The target is a DUF3263 domain-containing protein from Mycobacteriaceae.

Target sequence: MLLQERETTMHLDWYDRGILTFVLGCATGAEPSNDASLAQFGITTPRVMRRFDAVLDAVRSHQFPLDDADLTLVHQAVDYRDHMPRTG

Starting nanobody (VHH), numbered sequentially along the chain: QVQLQESGGGLVQAGGSLRLSCAASGSSISNLAAGWYRQAPGKQREFVAISFVLGTDYAGSVKGRFTISRDNAKNTVYLQMNSLEPEDTAVYYCNVFNRGTHYWGQGTQVTVSA

Predicted structure:
């Protein structure tokens, strides 16, 4: 059986990388403005934040074999979320 | 680098169904987020649905009525629209997000008559 690293090695899509980097670019404890979220992604800030959480939860739940750059980004995003005021 | 062509729009009575297609060329979209936005006359373009590598999402106003899907072999994204309402009347745009840039199609008109 051939190695399946190619098929099981995954990357975040550019939208989800964009979501993570966009939120990480805000000051600690701040969220992006609705205007910035609409300009960048065409969605409101509440939807951006829900996607941010959903990406982190999906990566954790499925244990995707992400490359090192995407794993680093996810770890930074998890750390950021852990240091935010409670979101519920 | 990605070109998008929508099709499948038209005139339909309320309660009816349409299926939109978005054929992509120039790059494979299988590892990209691809989705649909719409713009009604006098309104801002609004989010409708998106297919991520890691799931899907829908605007609240269309959830349960619209379904996004893909056929990666055809490099195509679909929007199945059921239970259409006059308020769904808009130009529907396909969108792909690649390397920080949104790529847009020319749009397809959907008109839902009462």
């Amino acid at each position: 059986m051939l190695l399946q690293e190619r098929e099981t090695t995954m990357h975040l899509d550019w939208y989800d990388r964009g979501i993570l980097t966009f939120v990480l670019g805000c000051a600690t404890g701040a969220e992006p403005s609705n205007d910035a979220s609409l300009a960048q992604f065409g969605i409101t800030t509440p939807r951006v934040m829900r996607r941010f959480d959903a990406v982190l939860d999906a990566v954790r739940s499925h244990q995707f074999p992400l490359d090192d750059a995407d794993l680093t980004l996810v770890h930074q995003a998890v750390d950021y979320r852990d240091h935010m005021p409670r979101t519920g | 680098q990605v070109q998008l062509q929508e099709s499948g729009g038209g005139l339909v009575q309320a309660g009816g169904s349409l299926r939109l297609s978005c054929a992509a060329s120039g790059s494979s979209i299988s590892n990209l987020a691809a989705g649909w936005y719409r713009q009604a006359p006098g309104k801002q373009r609004e989010f409708v649905a998106i297919s991520f590598v890691l799931g899907t999402d829908y605007a609240g106003s269309v959830k349960g009525r619209f379904t996004i899907s893909r056929d990666n072999a055809k490099n195509t994204v679909y929007l199945q629209m059921n239970s259409l309402e006059p308020e769904d009347t808009a130009v529907y745009y396909c969108n792909v997000f690649n390397r920080g840039t949104h790529y847009w199609g020319q749009g397809t008109q959907v008109t839902v008559s009462a």

All structures here are predicted, and every binding outcome is computed from them rather than measured.

## Round 1: L54I and F97V

The binder with L54I and F97V is predicted to bind more strongly than the starting design and becomes the current lead. In CDR2, Ile54 keeps leucine's backbone hydrogen bond to target Arg51 and its packing against target Phe64. In CDR3, Val97 meets target Trp14 and Tyr15, as phenylalanine did, while binder Ala33 gains contact with target Asp13. The smaller valine may let the surfaces settle closer, though either change could be responsible.

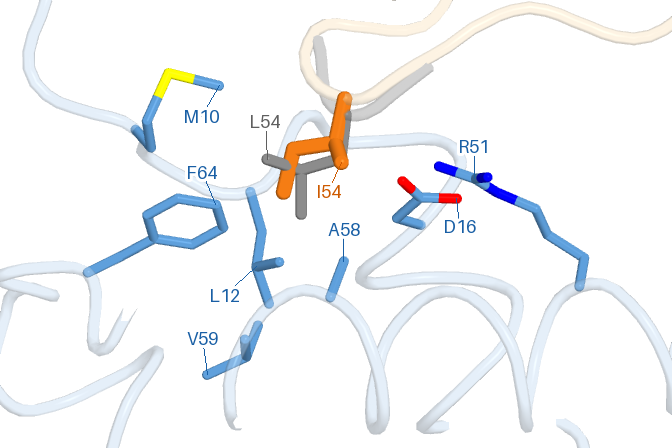
L54I near target Leu12, Arg51 and Phe64, with the old side chain gray, the new one orange and target residues blue. In every panel, a dashed line is a polar contact in that particular model; some don't hold up in repeat predictions, and the text doesn't count them.

## Round 2: I50F and N98D

With I50F and N98D, predicted affinity rises, and both changes join the current lead. Phe50 in CDR2 lies against target Tyr15, as isoleucine did, and framework Tyr37 of the binder gains a hydrogen bond to that same tyrosine. Binder residue 98 only grazes target Trp14 before and after. An aromatic partner plausibly suits the ring of Tyr15, but a contribution from the new charge cannot be excluded.

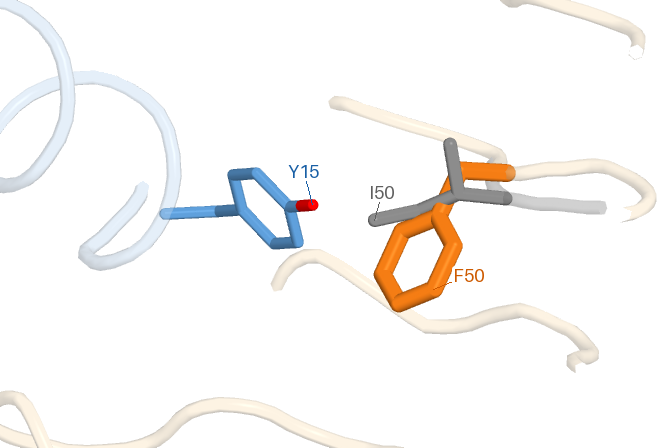
I50F beside target Tyr15.

## Round 3: F52Y and I54V

Together, F52Y and I54V are predicted to weaken binding greatly, so the current lead stays. Binder Tyr52 still touches target Tyr15 and Arg51 but loses Asp13. Val54 keeps the backbone hydrogen bond to Arg51, yet no longer reaches target Leu12 and Phe64, both of which the lead's isoleucine contacts. Lost nonpolar packing and a poorly accommodated hydroxyl are both plausible costs.

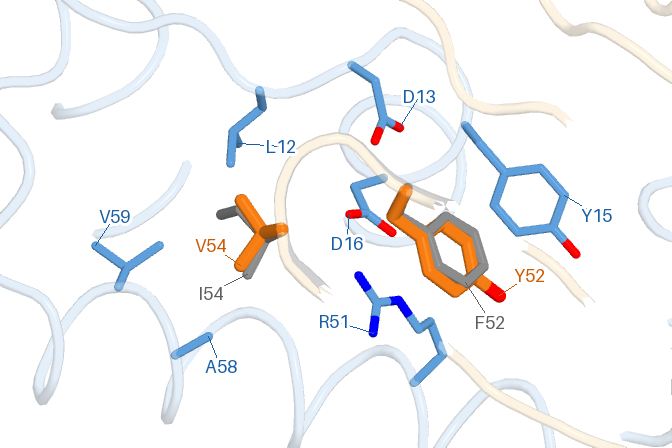
I54V and F52Y among target Leu12, Asp13, Tyr15 and Arg51.

## Round 4: I54S and D57T

The I54S, D57T variant is expected to bind far worse than the current lead and is dropped. It cannot be placed reliably on the target, so its contacts are unknown. In the lead, Ile54 supplies nonpolar packing and Asp57 forms a salt bridge with target Arg47. A small, polar serine and an uncharged threonine would be poor substitutes in these roles.

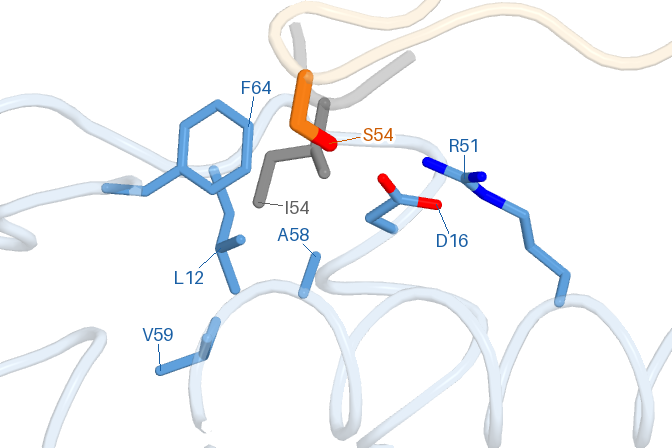
I54S laid onto the lead's pose, near target Leu12, Arg51 and Phe64.

## Round 5: V97F and H102Q

In the modelled complex, V97F with H102Q reduces affinity, and the current lead stands. Binder Phe97 adds target Phe41 to the contacts valine makes. Binder Gln102 still touches Phe41, but gives up histidine's packing on target Tyr15 and hydrogen bonds to the backbone of Phe41 instead of Gln40. The bond from binder Tyr37 to Tyr15 also disappears, suggesting that extra contact with Phe41 does not repay a disturbed fit around Tyr15.

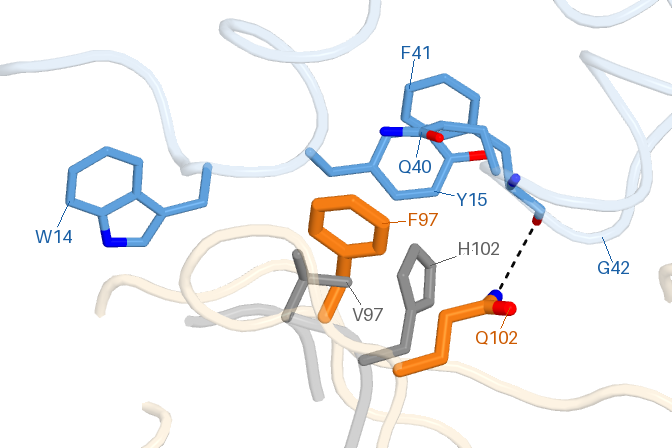
V97F and H102Q with target Trp14, Tyr15, Gln40 and Phe41.

## Round 6: I54Y and D57T

The binder with I54Y and D57T is predicted to underperform the current lead by a wide margin and is set aside. No dependable binding arrangement emerges. Tyrosine puts a large ring where isoleucine fits against target Leu12 and Phe64, and threonine again removes the charge that pairs with target Arg47. Sharing D57T with round 4 casts suspicion on the lost salt bridge, without isolating it.

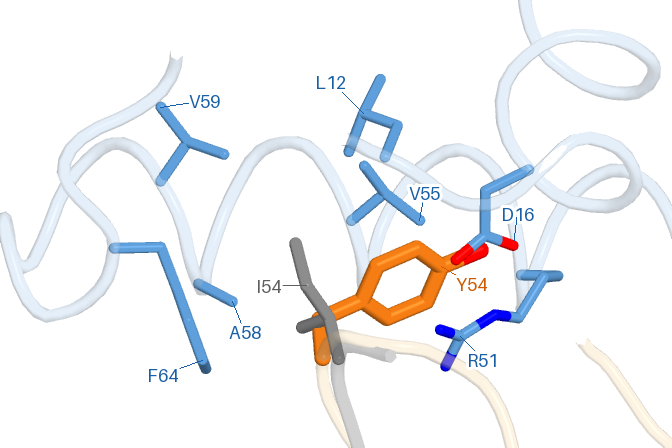
I54Y superimposed on the lead's pose, near target Leu12, Val55 and Phe64.

## Round 7: I54A and V97F

Carrying I54A and V97F, the nanobody is a far weaker predicted binder than the current lead, and neither change is kept. Ala54 merely brushes target Asp13, Asp16, Arg51 and Ala58, losing isoleucine's packing and backbone hydrogen bond. Phe97 again reaches target Phe41, while target Tyr15 loses its bond to binder Tyr37 and its contact with binder His102. The echo of round 5 suggests that a ring at 97 crowds its neighbours.

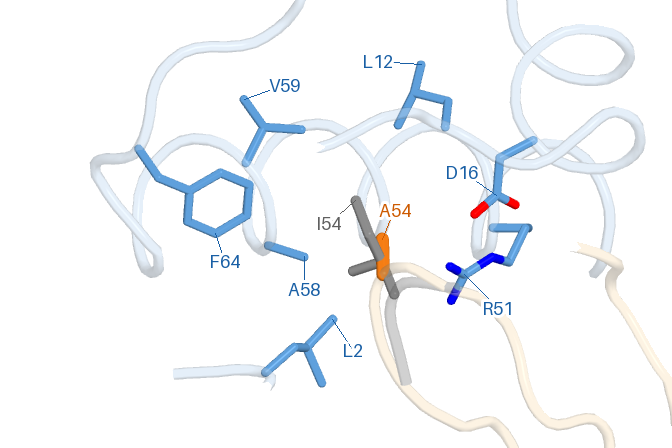
I54A amid target Leu12, Asp16, Arg51, Ala58 and Phe64.

## Round 8: A33Y and D57T

With A33Y and D57T, computed affinity falls sharply, leaving the current lead in place. The variant's position on the target is uncertain. In the lead, Ala33 of CDR1 sits against target Asp13 and Tyr15, where there may be little room beyond a methyl group. Crowding there, loss of the salt bridge to target Arg47, or both could explain the fall.

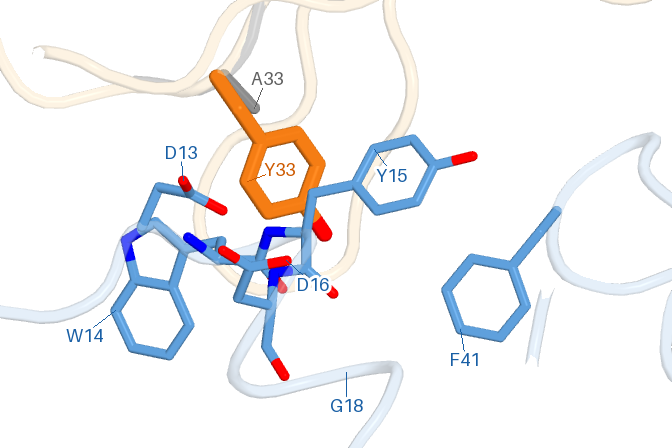
A33Y laid onto the lead's pose, beside target Asp13, Trp14 and Tyr15.

## Round 9: A33F and G100K

A33F and G100K are predicted to weaken binding severely and are not carried forward. No trustworthy pose is found. Phenylalanine again puts a ring where alanine meets target Asp13 and Tyr15, this time with binder Asp57 intact, which fits the idea of a tight space. Gly100 in CDR3 only skims target Trp14 and Gln40, but replacing a glycine could also alter the loop's shape.

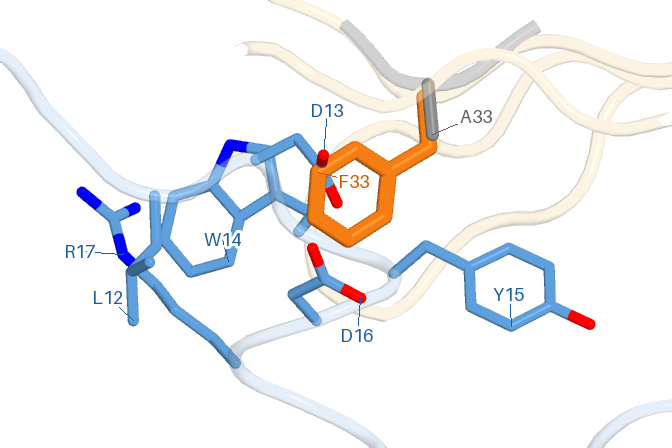
A33F overlaid on the lead's pose, near target Asp13, Tyr15 and Asp16.

## Round 10: V97K and H102A

The V97K, H102A variant is expected to bind much worse, so the current lead is retained. Lys97 touches target Tyr15 but loses Trp14, and Ala102 holds none of histidine's contacts with target Tyr15, Gln40 and Phe41. Further away, binder Ala33 loses target Asp13, and binder Tyr37 loses both its Tyr15 bond and its packing on target Gly42. A new contact between binder Phe52 and target Asp16 apparently cannot offset this loosening.

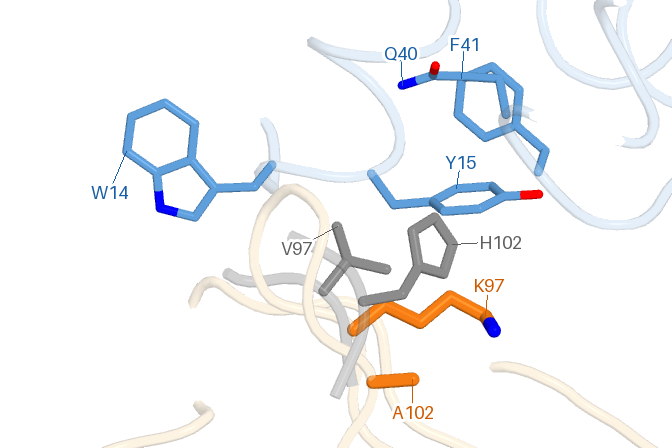
V97K and H102A facing target Trp14, Tyr15, Gln40 and Phe41.

## Round 11: L32R and F52Y

For the modelled complex, L32R with F52Y is strongly affinity-reducing, and the pair is dropped. Binder residue 32 is peripheral: leucine grazes target Asp13 and Trp14, and arginine only Asp13. Binder Tyr52 loses its packing on Asp13, just as in round 3. The repetition suggests that the added hydroxyl fits poorly, although F52Y has a companion change both times.

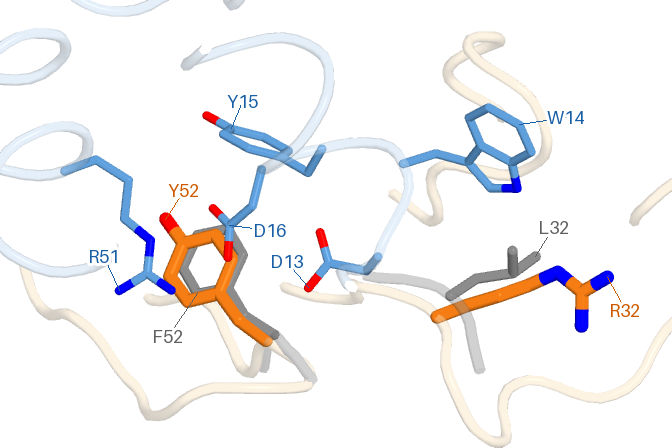
F52Y and L32R around target Asp13, Trp14, Tyr15 and Arg51.

## Round 12: I54Y and Y58E

The binder with I54Y and Y58E falls far short of the current lead in predicted binding and is discarded. Tyr54 retains target Leu12 and the backbone bond to Arg51, but trades target Phe64 for Ala58, Val59 and His62. Binder residue 58 hardly touches target Arg47 as either tyrosine or glutamate, so the added charge yields no salt bridge. Losing Phe64 may matter, but the contacts do not clearly explain so large a drop.

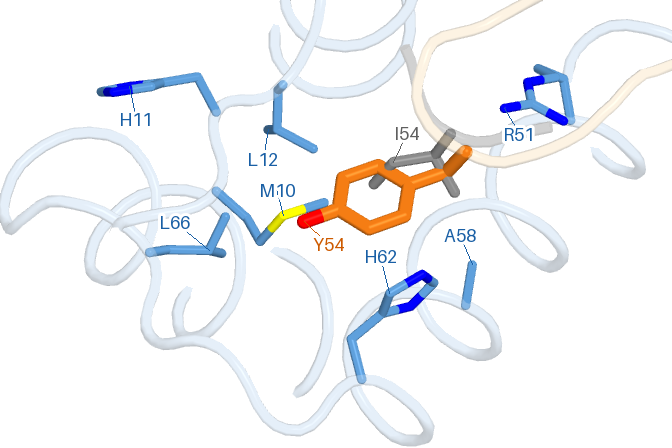
I54Y among target Leu12, Arg51, Ala58 and His62.

## Round 13: F52L and R99K

With F52L and R99K, the design is a much weaker predicted binder than the current lead, which stays. Its placement is too uncertain to assign contacts. In the lead, Phe52 spans target Asp13, Tyr15 and Arg51, while Arg99 rests on target Trp14. Both changes preserve general character but remove a flat group, so shape may matter beyond hydrophobicity or charge.

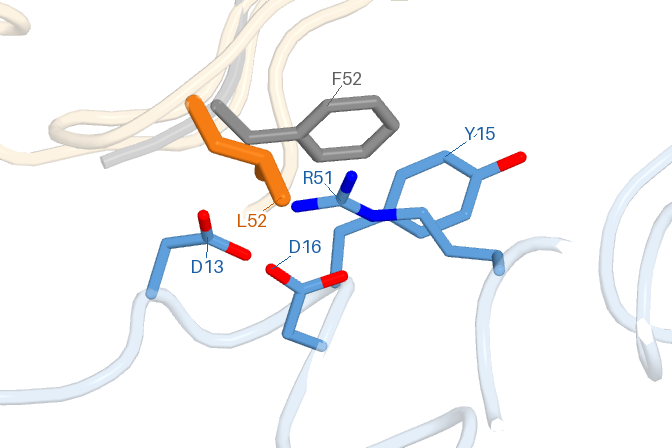
F52L laid onto the lead's pose, with target Asp13, Tyr15, Asp16 and Arg51.

## Round 14: V53G and R99S

Computed affinity drops steeply with V53G and R99S, and neither is adopted. The variant has no well-defined pose. The lead's Val53 lies against target Asp13 and makes a backbone hydrogen bond to it; glycine removes the side chain and may loosen CDR2. Serine at binder position 99 is probably too short to cover target Trp14 as arginine does.

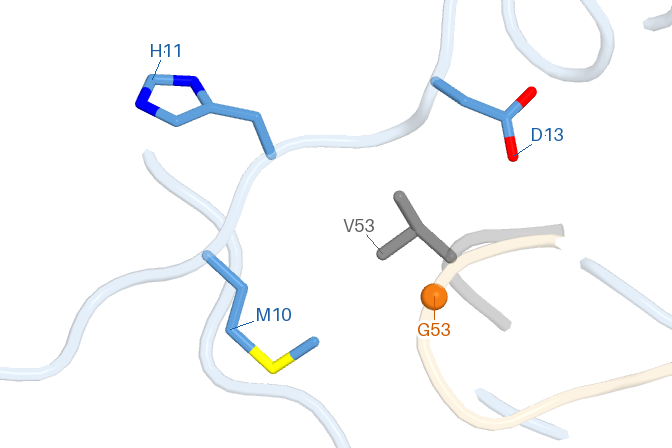
V53G superimposed on the lead's pose, near target Met10, His11 and Asp13.

## Round 15: F50Q and Y58V

F50Q and Y58V are predicted to weaken binding, and the current lead holds. Gln50 still contacts target Tyr15, binder residue 58 remains marginal to target Arg47, and binder Phe52 gains target Asp16. No lost contact accounts for the decline. A polar amide may simply be a poorer partner for the tyrosine ring than phenylalanine is.

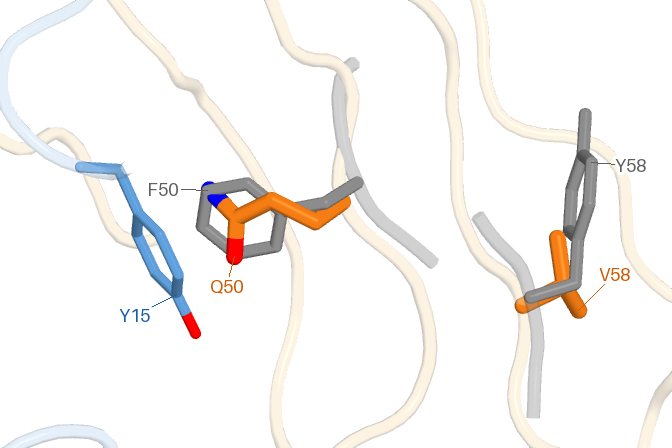
F50Q and Y58V shown with target Tyr15.

## Round 16: A33V and V97L

The A33V, V97L variant is expected to bind far worse than the current lead and is not kept. It cannot be positioned with confidence. In the lead, Ala33 and Val97 both touch target Tyr15, and also meet target Asp13 and Trp14 respectively. Both replacements are nonpolar but larger, suggesting that even modest added bulk overfills this region.

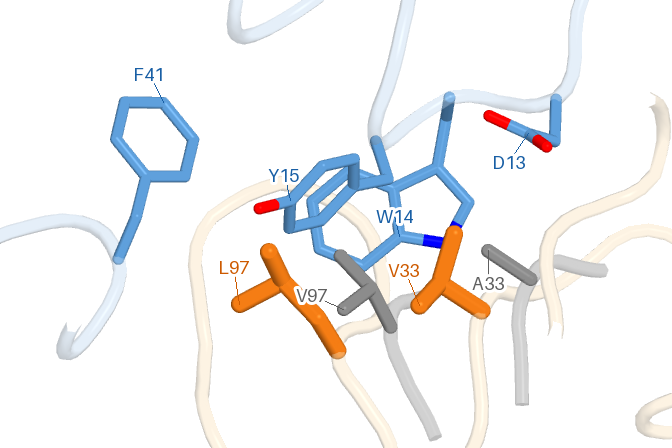
V97L and A33V beside target Asp13, Trp14, Tyr15 and Phe41.

## The final design

The best design overall is the lead from round 2, carrying I50F, L54I, F97V and N98D. It is predicted to bind far better than the starting nanobody, and its interface is modelled with confidence.

Final sequence: QVQLQESGGGLVQAGGSLRLSCAASGSSISNLAAGWYRQAPGKQREFVAFSFVIGTDYAGSVKGRFTISRDNAKNTVYLQMNSLEPEDTAVYYCNVVDRGTHYWGQGTQVTVSA

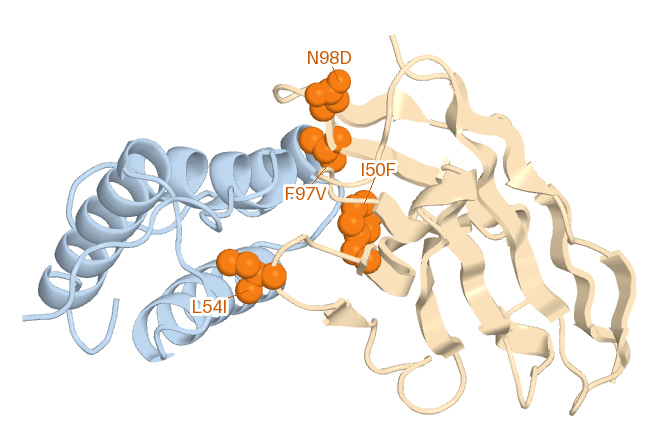
The whole final complex, with the target pale blue, the binder pale orange and side chains that differ from the start as orange spheres.

## What this target wants

The predictions favor a binder that closely surrounds the target's helical Tyr15. Binder Ala33, Phe50, Phe52, Val97 and His102 all lie against it, and Tyr37 hydrogen bonds to it. The preferred combination is a very small side chain at 33, phenylalanines at 50 and 52, a compact nonpolar residue at 97, and histidine at 102, which also reaches target Gln40 and Phe41.

Around this centre, the favored binder has isoleucine at 54 for target Leu12 and Phe64, valine at 53 for target Asp13, an acidic residue at 57 for target Arg47, and arginine at 99 for target Trp14. Its framework takes part too, with Tyr37 and Phe47 covering the target loop at Gly42 and Ile43.

Because the changes come in pairs, each single-position preference is an inference. With that limit, the predictions argue against extra bulk at binder positions 33 and 97, tyrosine or leucine at 52, a smaller residue or tyrosine at 54, loss of the charge at 57, and trimming the side chains at 53, 99 and 102.